The site posed a mixed chemical problem. One helix of the target offered greasy side chains (Ile50, Ile51, Met58) interspersed with charged and polar ones (Arg47, Glu48, Asn54, Arg55), while a neighboring strand, Thr67 to Ile70, offered backbone groups as well as side chains. A binder therefore had to bury the first kind, find partners for the second, and meet the strand. The target was a putative lipoprotein from Enterobacteriaceae, possibly a single domain of it.

Target sequence: MPFLQHSVVANQLTLLKYNAGLADPQIQAKGDTLYVTGEQVKYRDSREGIIRANRIVMNDLPDGIKTIRITGKSP

The binder was a nanobody, numbered here sequentially along the chain. Both the structures and the effects described below were computed by a model judging the interface; none was measured.

Starting nanobody: EVQLVESGGGLVQAGGSLRLSCAASGSIGDVLVSGWYRQAPGKQRVVVASIDIFGKTKYSNSVKGRFTISRDNAKNTVYLQMNSLKPEDTAVYYCWLLIEDGPSYWGQGTQVTVSS

In the starting model, Leu32, Val33 and Phe54 of the nanobody lay against the target's Ile51, and Trp96 and Leu98 of CDR3 reached Met58 and Asn54. Ser104 hydrogen-bonded with the backbone of Ile68, and Trp106 covered the stretch from Leu61 to Ile68. This design was the first incumbent.

The first candidate carried D30E, in CDR1. The predicted effect was positive, and it became the incumbent. Asp30 had made no steady contact with the target, whereas Glu30 formed a salt bridge with the target's Arg47. The likely reason is reach: glutamate carries the same charge on a longer side chain.

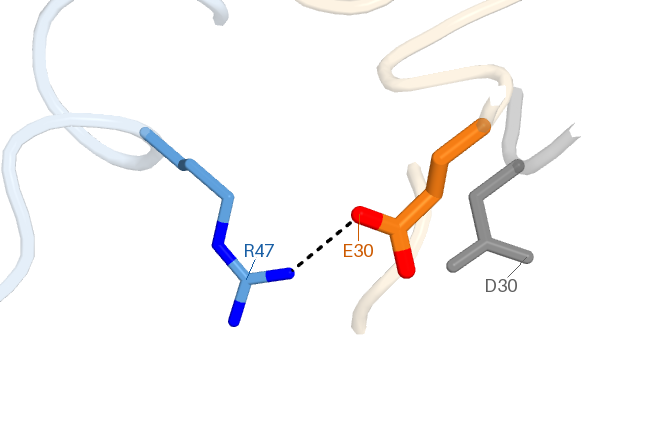
D30E beside Arg47 of the target, with the old side chain in gray, the new one in orange and the target in blue. Dashes in these pictures mark polar contacts in a single prediction; some don't hold up in repeat predictions, and the text doesn't count them.

D52R, in CDR2, reversed a charge at the center of the interface. Its predicted effect was negative, and the incumbent was kept. Asp52 had touched Ile51 and paired with the target's Arg55; Arg52 kept the first contact and paired with Glu48 instead, but sat close to Arg55. Placing one positive charge near another probably cost more than the new salt bridge returned. The hydrogen bond from Ser50 to Arg55 also disappeared.

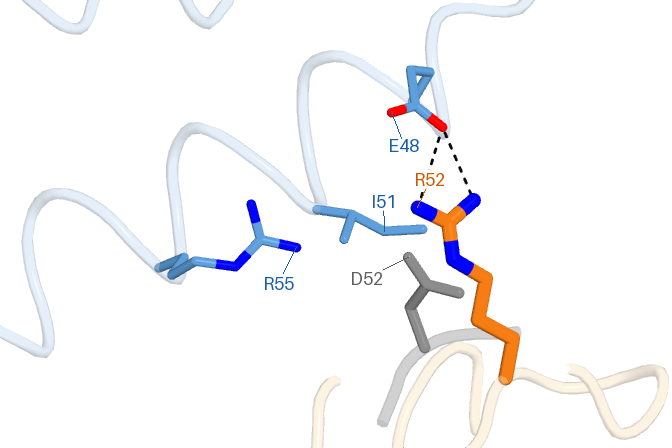
D52R near the target residues Glu48, Ile51 and Arg55.

The next candidate joined K58T, at the end of CDR2, to S104R, in CDR3. A large negative effect was predicted, so the incumbent stayed. Lys58 had lain along the target's Arg55, and the shorter Thr58 scarcely met it. Ser104 had bonded to Ile68 through both its side chain and its backbone; Arg104 lost both bonds and kept only one from its backbone to Thr67. A bulky arginine may have disturbed the meeting with the strand, although the pair cannot be separated.

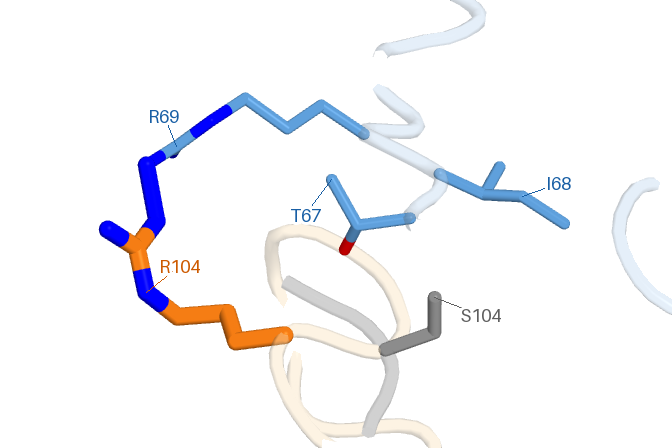
S104R near the target residues Thr67, Ile68 and Arg69.

K56D + S104A changed the same two loops, CDR2 and CDR3. The predicted effect was positive, and the candidate became the incumbent. Lys56 had paired with Glu48 while sitting near the target's Arg52; Asp56 paired with Arg55 instead, and its backbone kept a hydrogen bond to that residue. Ala104 gave up the serine's side-chain bond but retained the backbone pairing with Ile68 and rested against it. An acidic residue plausibly suits this arginine-rich patch, but neither mutation was tested alone. The Glu30–Arg47 salt bridge was absent from this model, so that contact was not a constant one.

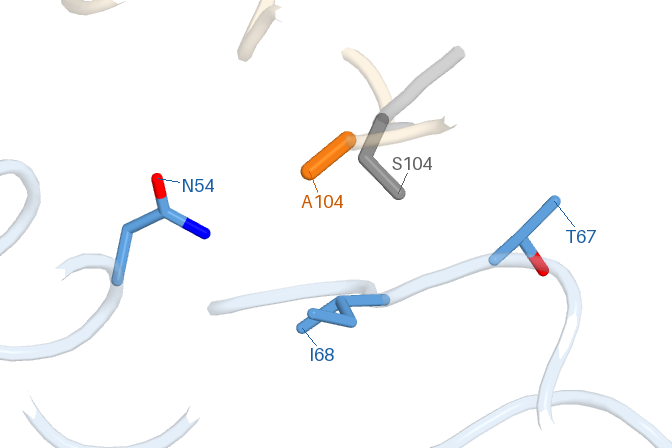
S104A near the target residues Asn54, Thr67 and Ile68.

Three mutations came together in F54V + D56R + L98D, the first two in CDR2 and the third in CDR3. The predicted effect was strongly negative, and the incumbent was retained. Phe54 had covered the target's Ile51, and Val54 made no steady contact. Arg56 bonded to Glu48 but crowded Arg52 and Arg55. Asp98 still met Asn54, yet lost the contact that Leu98 had made with Ile50. Lost greasy contact and misplaced charge both fit the result, in unknown proportions.

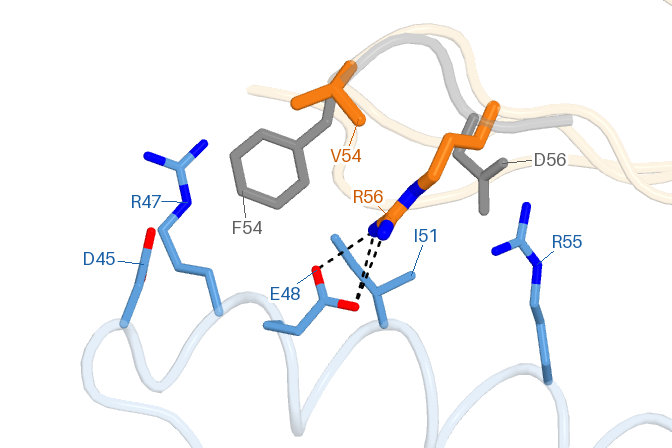
F54V and D56R near the target residues Asp45, Arg47, Glu48, Ile51 and Arg55.

K58R was then tried alone in CDR2. This conservative exchange was predicted to have a large negative effect, and the incumbent stood. Arg58 still lay along the target's Arg55, as Lys58 had, with the same positive charge nearby. What changed was around it: Ser50, Asp52 and the backbone of Asp56 each lost a contact with Arg55, while Glu30 regained its salt bridge with Arg47. The larger arginine may have disturbed its neighbors' hold on Arg55.

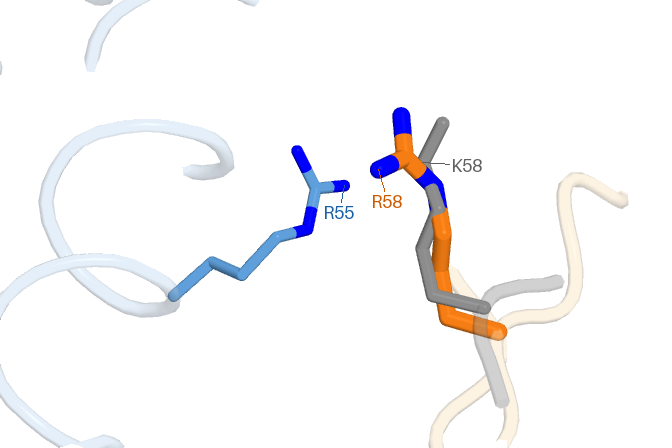
K58R near Arg55 of the target.

F54L, also in CDR2, kept the side chain greasy but removed its aromatic ring. The predicted effect was again strongly negative, and the incumbent was unchanged. Phe54 had rested on the target's Ile51; Leu54 made no steady contact. Greasiness alone was apparently not enough here, and the size of the phenylalanine seems to have mattered.

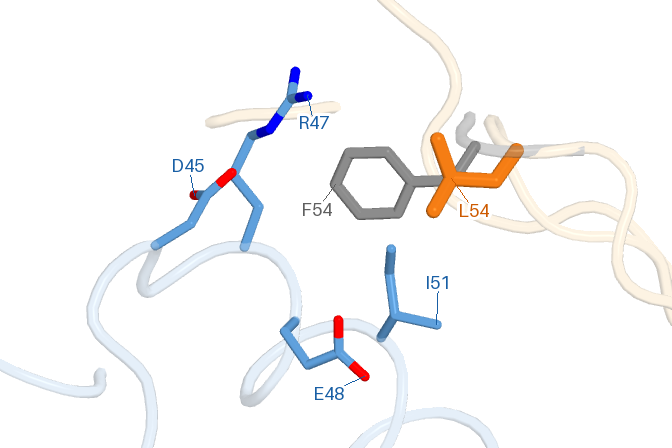
F54L near the target residues Asp45, Arg47, Glu48 and Ile51.

At the same position, F54P brought in a compact, rigid residue. It too had a large negative predicted effect, leaving the incumbent in place. As with leucine, the contact with Ile51 vanished and nothing replaced it, which fits the idea that a smaller side chain falls short.

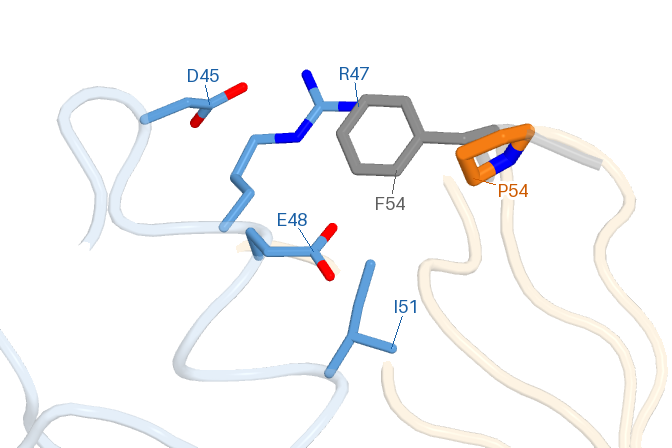
F54P near the target residues Asp45, Arg47, Glu48 and Ile51.

D56E + L98M + G102R combined one CDR2 mutation with two in CDR3. The predicted effect was negative, and the incumbent was not replaced. Glu56 kept the backbone hydrogen bond to Arg55 but lost the salt bridge that Asp56 had made. Met98 stayed on Asn54 and gained Ile70 but gave up Ile50, and Arg102 had only slight contact with the strand, much as Gly102 had. The lost salt bridge may have contributed, but the three mutations were never separated.

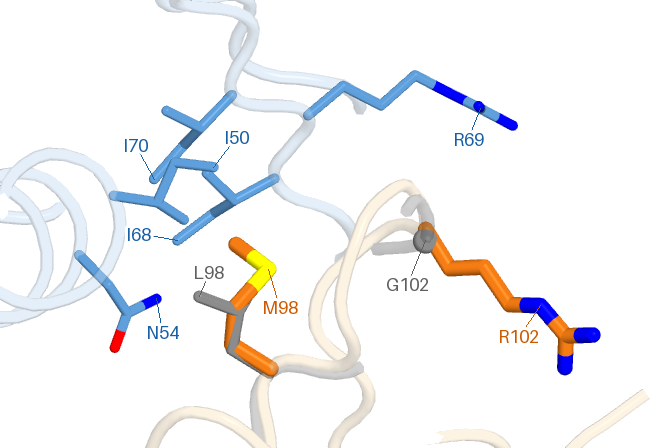
L98M and G102R near the target residues Ile50, Asn54, Ile68, Arg69 and Ile70.

V33L + K58R + P103V spanned all three loops. The predicted effect was positive, and this candidate became the incumbent. Leu33 kept Val33's contacts with Ile51 and Asn54 and added Arg55. Arg58 again lay along Arg55, and Val103 held the contact with Arg69 that Pro103 had made. The backbone of Gly102 now paired with that of Ile70. Since K58R alone had been strongly negative, its effect seems to depend on its company, or else was outweighed; the contacts do not show which.

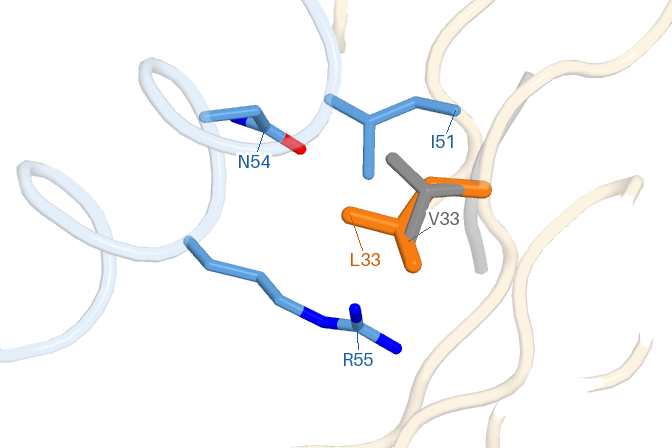
V33L near the target residues Ile51, Asn54 and Arg55.

E100D + D101N adjusted the tip of CDR3. The predicted effect was neutral, and the incumbent was kept. Residue 100 had no steady contact before or after, and residue 101 only grazed Ile70 in both forms. With so little at stake at the interface, the indifference is unsurprising.

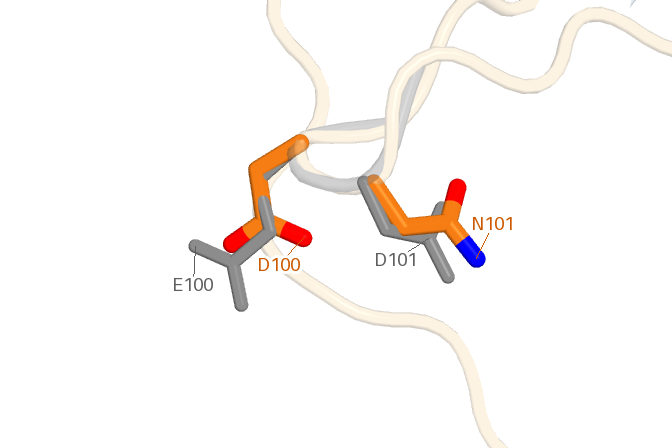
E100D and D101N, with no target residue close enough to be drawn.

With D52E + G102K, a CDR2 acid was lengthened and a CDR3 glycine became lysine. The predicted effect was strongly negative, and the incumbent survived. The immediate contacts looked sound: Glu52 kept Ile51 and the salt bridge with Arg55, while Lys102 kept the backbone pairing with Ile70 and added Ile50. The losses lay elsewhere, as Phe54 left Ile51 and the backbones of Asp56 and Ala104 lost their bonds to Arg55 and Thr67. Which mutation caused them is unresolved.

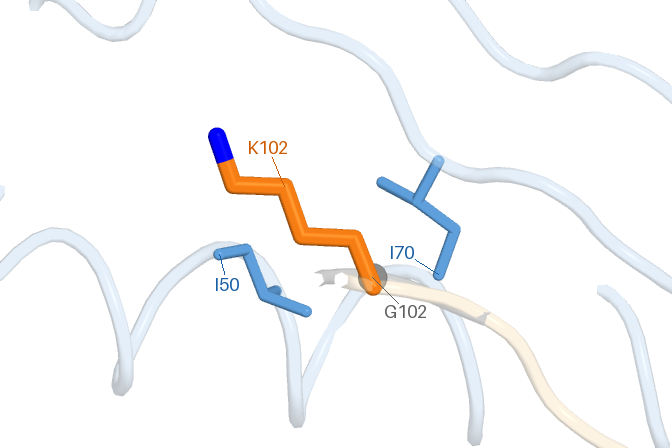
G102K near the target residues Ile50 and Ile70.

G29T + V31I altered two CDR1 positions. No real change was predicted, and the incumbent remained. Neither residue had a steady contact with the target before or after mutation, which agrees with the flat outcome.

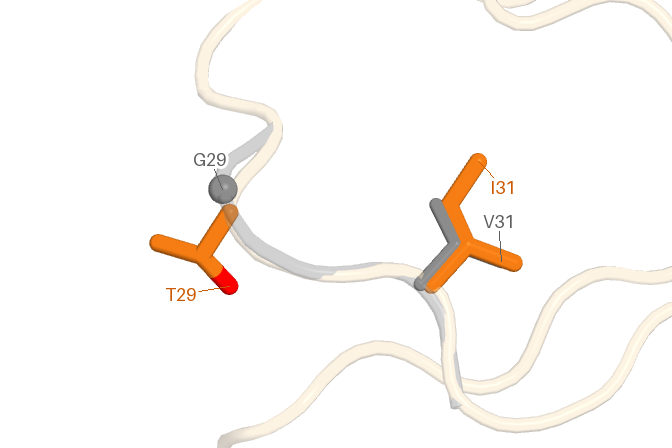
G29T and V31I, with no target residue close enough to be drawn.

L98S isolated one CDR3 position. The predicted effect was negative, so the incumbent held. Leu98 had touched Ile50, Ile51 and Asn54, whereas Ser98 reached only Asn54. A small polar side chain probably could not cover the two isoleucines.

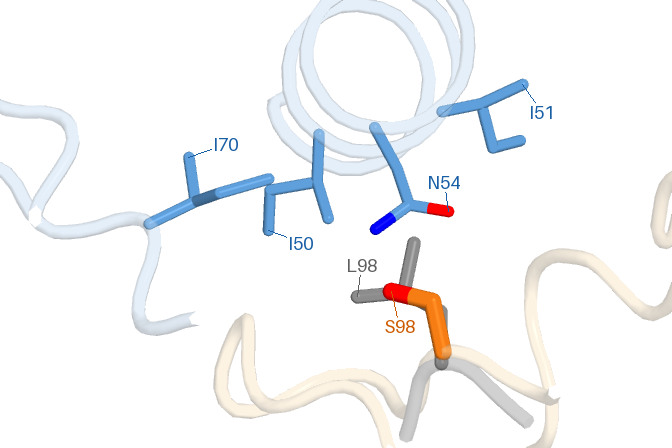
L98S near the target residues Ile50, Ile51, Asn54 and Ile70.

F54L + W96Q + V103L touched CDR2 and CDR3. A large negative effect was predicted, and the incumbent was kept. Leu54 lost Phe54's contacts with Arg47 and Ile51. Gln96 retained both the hydrogen bond to Asn54 and the contact with Met58 that Trp96 had made, and Leu103 stayed on Arg69. The loss at position 54 matches the earlier F54L result, but any share due to the other two is unknown.

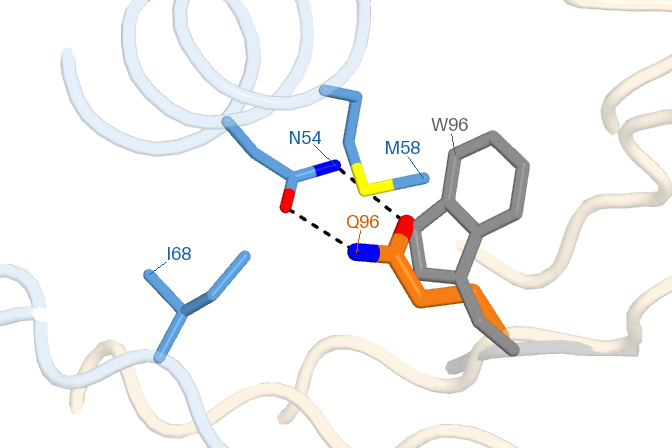
W96Q near the target residues Asn54, Met58 and Ile68.

L33H + I51E put polar residues at the nanobody's positions 33 and 51. The predicted effect was negative, and the incumbent was not displaced. His33 still touched the target's Ile51 and Arg55 and hydrogen-bonded to Asn54; Glu51 lost Ile51's faint contact with Arg55. Hydrogen bonds from Ser50, Trp96 and the backbone of Asp56 also vanished. Polar groups may suit this largely greasy area poorly, though the two mutations were not separated.

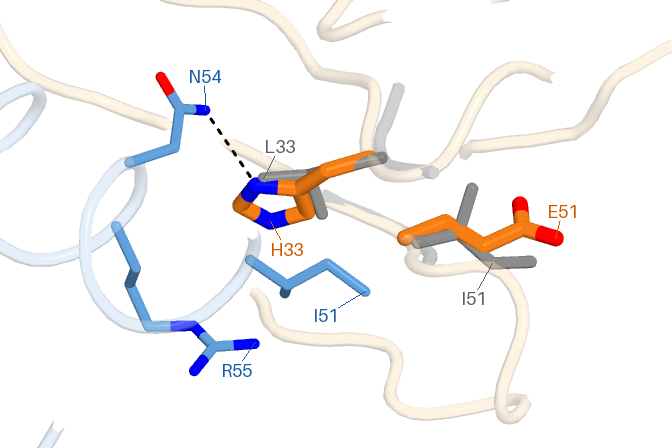
L33H and I51E near the target residues Ile51, Asn54 and Arg55.

The overall best was therefore the incumbent established by V33L + K58R + P103V, which also carried D30E, K56D and S104A. Relative to the starting nanobody, its predicted effect was positive and large.

Final nanobody: EVQLVESGGGLVQAGGSLRLSCAASGSIGEVLLSGWYRQAPGKQRVVVASIDIFGDTRYSNSVKGRFTISRDNAKNTVYLQMNSLKPEDTAVYYCWLLIEDGVAYWGQGTQVTVSS

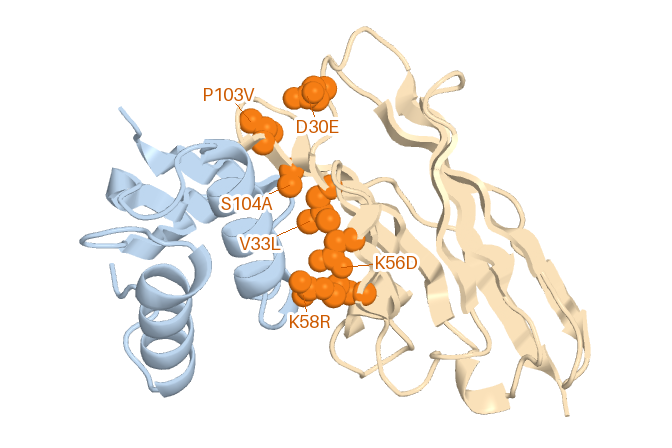
The whole final complex, with the target in pale blue, the nanobody in pale orange and the side chains that differ from the start as orange spheres.

For this target, the predictions favored a greasy core against the helix, flanked by acids. Position 54 was the clearest case: phenylalanine was needed over Ile51, and leucine and proline each failed alone. Position 98 favored leucine across Ile50 and Ile51; serine was worse alone, and methionine and aspartate did poorly in company. Leucine served well at position 33, although it arrived with other mutations.

Among the charges, glutamate at position 30 was favored by itself, with Arg47 as its probable partner. Aspartate suited position 52, beside Arg55, where arginine was unfavorable; glutamate there remains unresolved. Aspartate at position 56 belonged to a successful pair, and its replacements fared worse only in groups. Position 58 depended on context, so arginine there should not be adopted alone.

Toward the strand, the predictions favored a small residue at position 104 and backbone pairing with Ile68 and, in the final model, Ile70. The main things to avoid were shrinking Phe54, trimming Leu98 and adding positive charge near Arg55 without testing it in context. Positions 29, 31, 100 and 101 appeared tolerant of the modest changes tried, and offered little gain.